# A helical minibinder against a bacterial DUF4440 protein

Our starting design was a helical minibinder of 69 residues, set against a bacterial DUF4440 domain-containing protein.

Target: MKFVIAVLLVFSTTAYGSYTTDEAEIIALLEKESTSWRQGDLEAHAECWNIQPYSRILVSEVNGTVRDIPPQIMVSPPPGAAGQGGTFEHSDYRFSVVGDSAWVSHHEVATASDGDKTYSYEIRLLERFNNEWKLVGQSIHIYDYGWDEGLMMPD

Starting binder: NDSDEEIARLLRRLLAKARKGDDDDEILDYVKSFSEEEKKELLSFLKIFAGDNPTEEDIVSFAQTMAAI

The binder's first and third helices lay against a proline-rich target loop, around Pro78, Pro79 and Ala81, with the third also reaching Pro70 and Ile73. Its fourth helix and tail covered target Trp37, Val59, Ile69 and Ile73, a largely nonpolar surface.

Every structure and every effect on binding here was a computational prediction, not a measurement. Each candidate was made from, and compared with, the best design so far, which I'll call the template. All mutations were in the binder.

## The proline-rich loop and Ile73

We begin with Phe49→Tyr and Met66→Leu, whose joint predicted effect on binding was positive. Tyr49 kept target Ile73 but let go of Pro70. Leu66 also kept Ile73, trading Trp37 for Pro78 and Ala81, while the binder's Ile69 picked up target Met74. Branched leucine may have fitted beside the loop better than methionine, though either mutation could have earned the gain. Both entered the template.

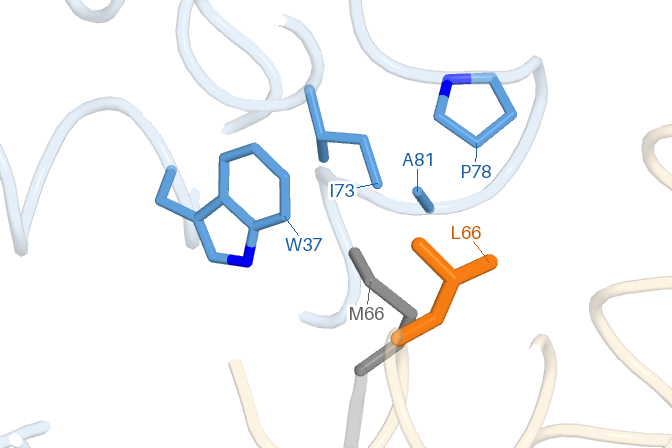
Met66→Leu with target Trp37, Ile73, Pro78 and Ala81, showing the old side chain in gray, the new one in orange and the target in blue. In every panel, a dashed line is a polar contact in that particular model; the text follows the consensus of the predictions, so the two can differ.

For Ile7→Lys, the computation gave far weaker binding. Isoleucine had rested on target Pro79, and with lysine the binder could not be placed reliably. A charged group was probably a poor partner for that nonpolar ring.

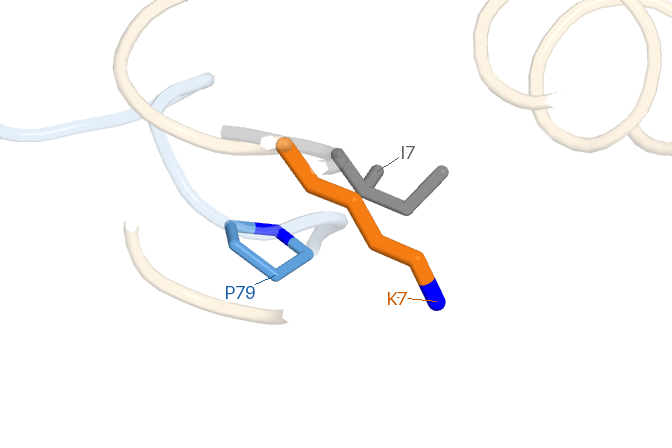
Ile7→Lys beside target Pro79.

Next came Ala8→Leu, Tyr49→Phe and Ala68→Ser, and the predicted hold was much looser. The old residues had touched target Pro79, Ile73 and Val59, respectively. No trustworthy arrangement emerged afterward, so crowding at position 8 was only one possible explanation.

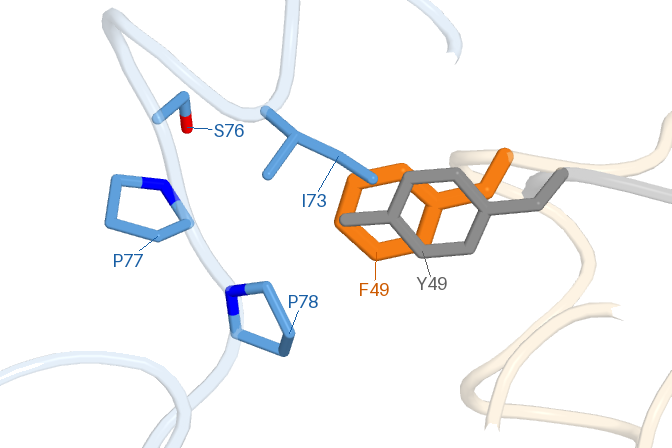
Tyr49→Phe with target Ile73, Ser76, Pro77 and Pro78.

The modelled effect of Ala8→Pro with Tyr49→Phe was strongly negative. Again the docking became uncertain, leaving no dependable view of the contacts with target Pro79 and Ile73. Proline may have disrupted the first helix, but this candidate, like the previous one, also lacked the tyrosine hydroxyl.

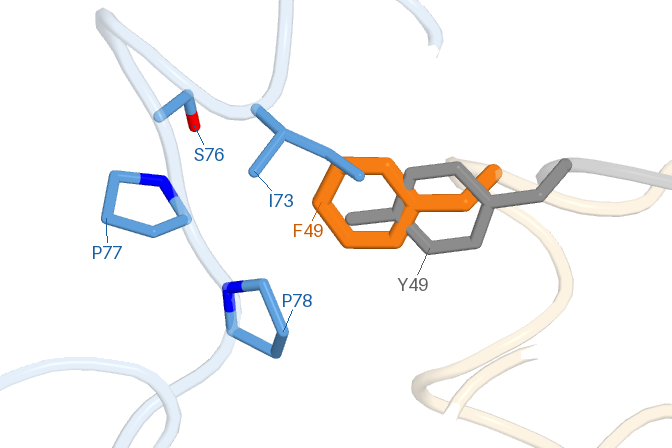
Tyr49→Phe near target Ile73 and the Ser76–Pro78 stretch.

## The strand face and Trp37

Gln64→Phe left computed binding essentially unaltered. Both side chains lay against target Arg67, and the aromatic ring apparently offered no advantage over the amide. The template kept glutamine.

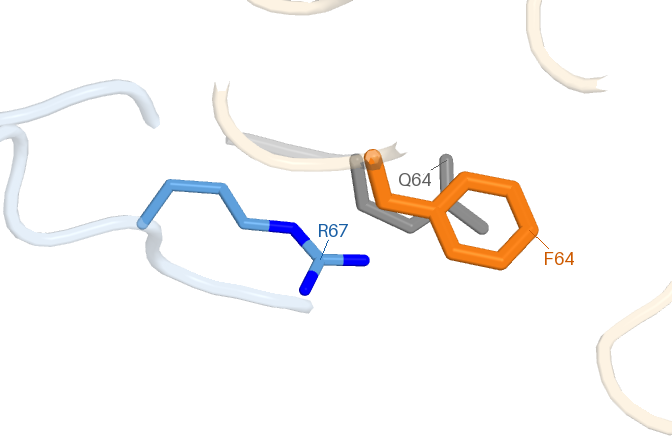
Gln64→Phe beside target Arg67.

With Ile7→Asn and Ile69→Trp, the hold was predicted to loosen. Tryptophan kept target Trp37, Ile69 and Met74 and added Ile57, Gln138 and Ile140. But polar Asn7 only grazed target Pro79, and binder Leu66 lost Pro78. Poorer packing on the loop may have outweighed the tail's wider reach, or the large ring may itself have been a burden.

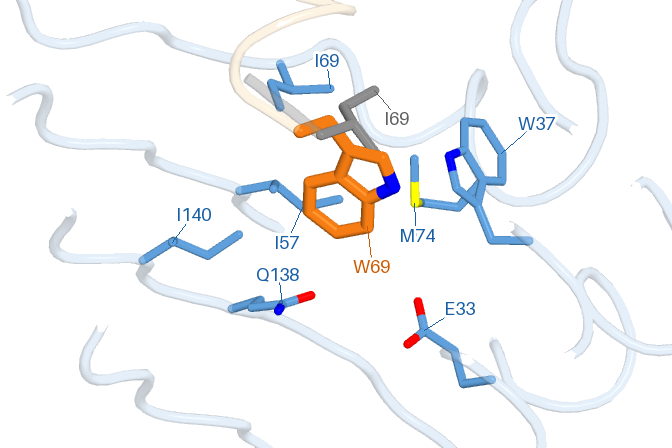
Ile69→Trp among target residues including Trp37, Ile57, Ile69, Met74, Gln138 and Ile140.

The predicted effect of Gln64→Arg was neutral. Arginine touched target Arg67 as glutamine had, now bringing like charges together. The lack of a clear penalty suggested a forgiving position, and the template stayed as it was.

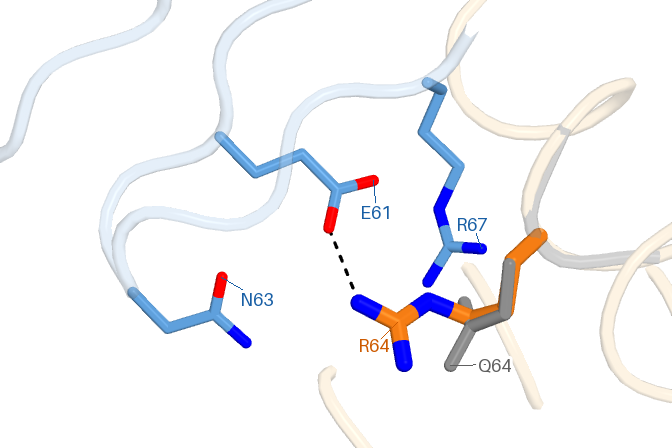
Gln64→Arg with target Glu61, Asn63 and Arg67.

## Around Ala81 and Arg67

Leu15→Met was computed to bind more tightly. In the template, leucine had only brushed target Gly80, Ala81 and Gln84, whereas methionine settled against Ala81. Its longer, flexible side chain plausibly closed a small gap, and it was carried forward.

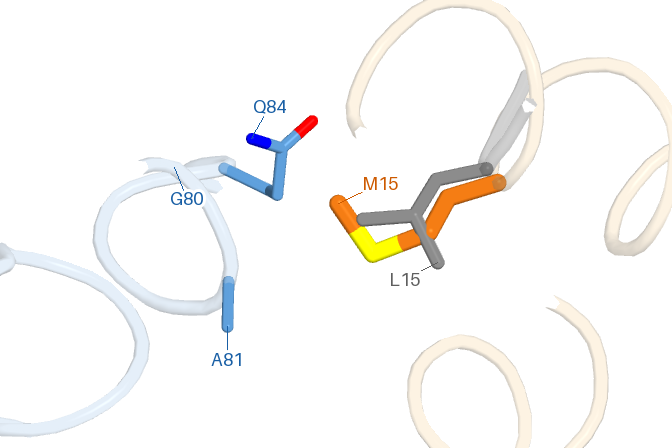
Leu15→Met with target Gly80, Ala81 and Gln84.

The following candidate combined Met15→Leu with Leu66→Phe, and its modelled grip was far looser. Met15 had touched target Ala81, and Leu66 had sat among Ile73, Pro78 and Ala81; now no convincing complex formed. Since the previous template had docked with Leu15, suspicion fell on Phe66, probably too bulky or rigid for that space.

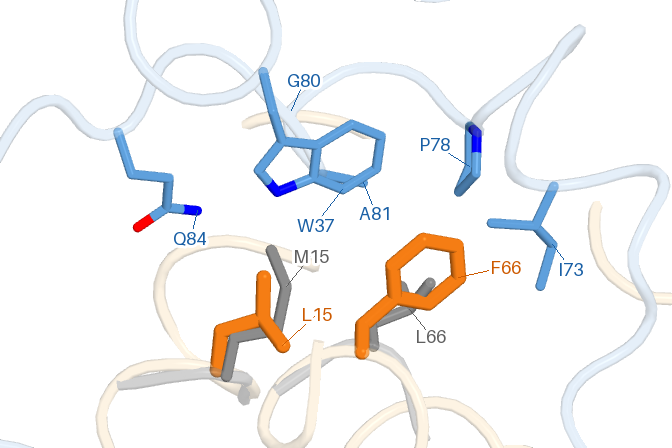
Leu66→Phe and Met15→Leu with target Trp37, Ile73, Pro78, Gly80, Ala81 and Gln84.

Ile7→Phe with Thr65→Lys had a neutral predicted effect. Phenylalanine preserved the nonpolar contact with target Pro79. Lysine kept threonine's partner, target Ile69, reached Arg67 and Asp68, and hydrogen-bonded to the Asp68 backbone. These extra contacts brought no net benefit, and neither mutation was kept.

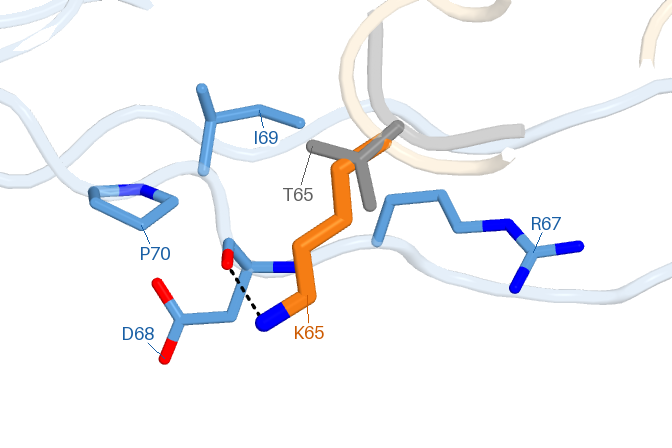
Thr65→Lys with target Arg67, Asp68, Ile69 and Pro70.

For Ala8→His with Ala68→Lys, computed binding was much weaker. Lysine left alanine's partners, target Val59 and Arg67, to touch Ile142 and form a salt bridge with Glu61. Histidine still met target Pro79, but binder Asp4 and Ile7 lost that proline, and binder Arg12 lost Gly80. The larger residue may have pushed the first helix off the loop, although the lysine could share the blame.

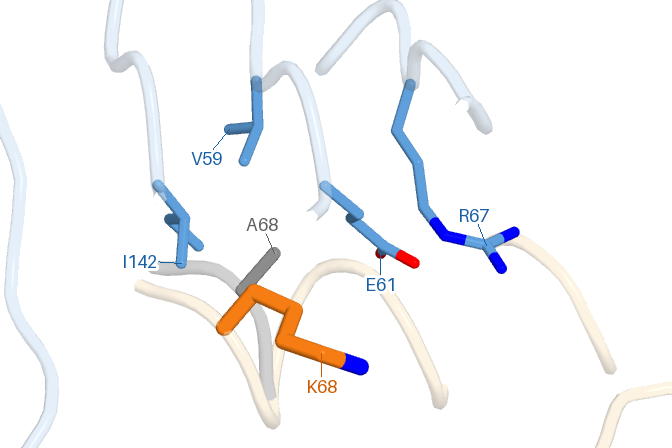
Ala68→Lys with target Val59, Glu61, Arg67 and Ile142.

## Both sides of the central patch

Thr65→Gly with Ile69→Leu tightened the predicted hold. Locally, contact actually shrank: glycine only skimmed target Arg67 and Ile69, and leucine kept Trp37 and Met74 but released target Ile69. Farther away, binder Tyr49 gained target Pro70 and Pro78 and a hydrogen bond to the Ser76 backbone. Perhaps the pair let the binder seat better, though that bond had also appeared in the much weaker preceding candidate. Both mutations joined the template.

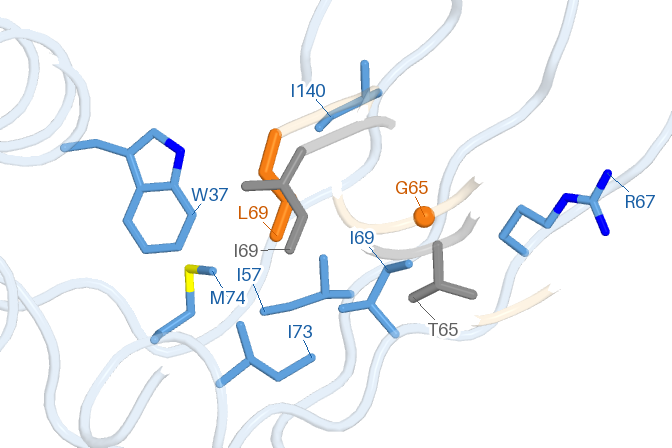
Ile69→Leu and Thr65→Gly with target residues including Trp37, Arg67, Ile69 and Met74.

The modelled effect of Ala50→Leu was positive. Alanine had made no consistent contact, and leucine just reached target Pro70. So light a touch hardly explained the gain, but Leu50 was carried forward.

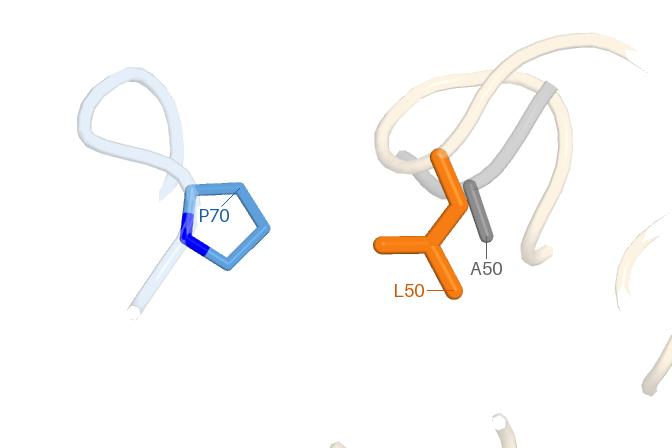
Ala50→Leu beside target Pro70.

Together, Asp4→Glu, Phe45→Leu and Leu66→Glu gave weaker computed binding. The first two preserved their contacts, Glu4 with target Pro79 and Leu45 with Pro78 and Pro79. Glu66 kept Ile73 but lost Pro78 and Ala81, and binder Ile7 slipped off Pro79. A carboxylate in that nonpolar space was the likeliest cause, though it was not tested alone.

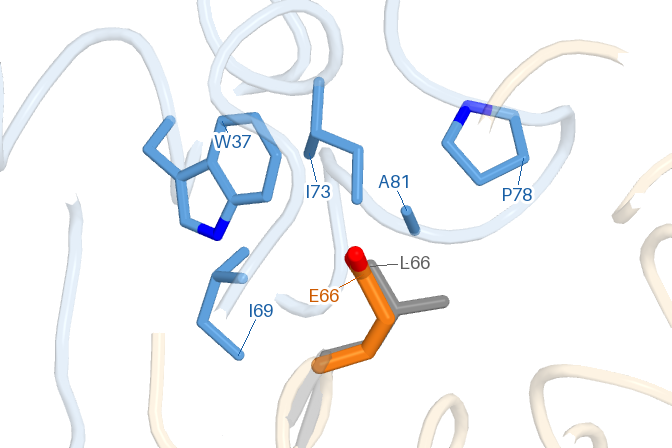
Leu66→Glu with target Trp37, Ile69, Ile73, Pro78 and Ala81.

## The charged rim

Gln64→Phe, tried on this newer template, made the predicted hold neither tighter nor looser. The ring added target Glu61 to the existing Arg67 contact, and binder Arg19 and Lys20 formed salt bridges with target Asp114 and Asp116, respectively. Such pairs often contribute little when exposed to water. The mutation was not kept.

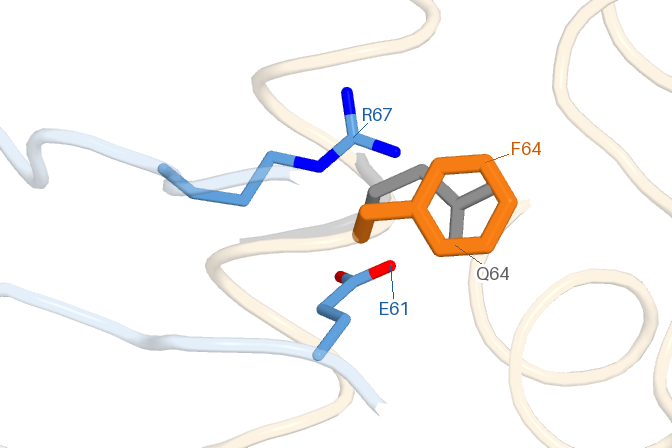
Gln64→Phe with target Glu61 and Arg67.

Combining Glu6→Leu, Phe45→Thr and Gln64→Phe had a positive predicted effect, and all three were kept. Position 6 made no lasting contact before or after, and Thr45 gave up phenylalanine's contacts with target Pro78 and Pro79. Phe64 again touched Glu61 and Arg67, and binder Lys20 paired with Asp116. Binder Leu69 gained target Ile69, while Leu66 lost Pro78. Because Phe64 alone had been neutral, the gain probably needed at least one of the other mutations, but the contacts did not reveal why.

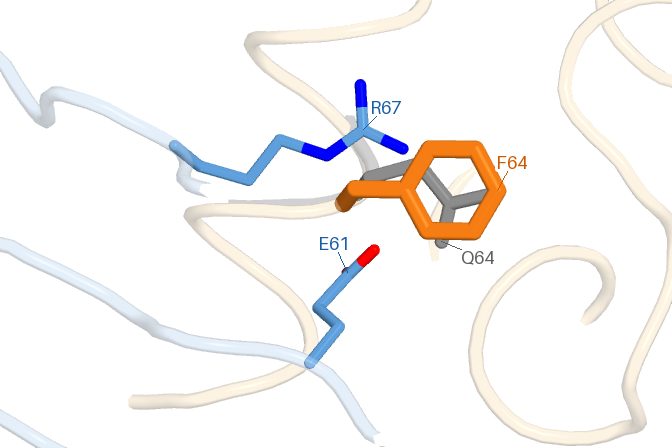
Gln64→Phe shown against target Glu61 and Arg67.

## What this target wants

That last candidate was the best overall, with a confidently modelled interface and far better predicted binding than the start.

Final binder: NDSDELIARLLRRLMAKARKGDDDDEILDYVKSFSEEEKKELLSTLKIYLGDNPTEEDIVSFAFGLAAL

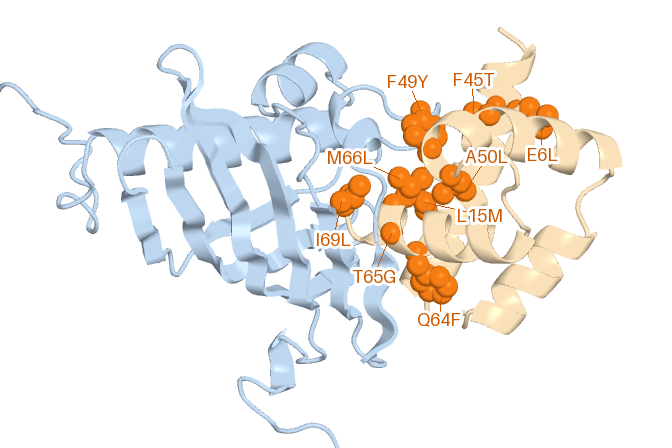
The final complex, with the target in pale blue, the binder in pale orange and side chains that differ from the start as orange spheres.

The predictions favored close nonpolar packing along the target's proline-rich loop: a hydrophobic residue at binder position 7 and a small alanine at 8 against Pro79, Leu11 against Pro78, and flexible Met15 against Ala81. In the center, the favored design placed aromatic Tyr49 and Phe62 over target Pro70, Ile73 and Pro78, with the tyrosine hydrogen-bonded to the Ser76 backbone and Leu50 alongside. Medium-sized leucines suited position 66, by target Ile73 and Ala81, and position 69, by Trp37 and Met74, while small Ala68 sat on Val59.

At the rim, binder Arg19 and Lys20 paired with target Asp114 and Asp116, and binder Asp24 with Arg67, though their worth was never isolated. Position 64 tolerated varied chemistry, and neither 45 nor 65 needed a large side chain.

The predictions argued against lysine at 7 and phenylalanine at 66. Less certainly, since these came with other mutations, they disfavored asparagine at 7, bulk or proline at 8, glutamate at 66 and lysine at 68. Above all, they favored keeping the binder snug against the loop over collecting extra contacts at the edges.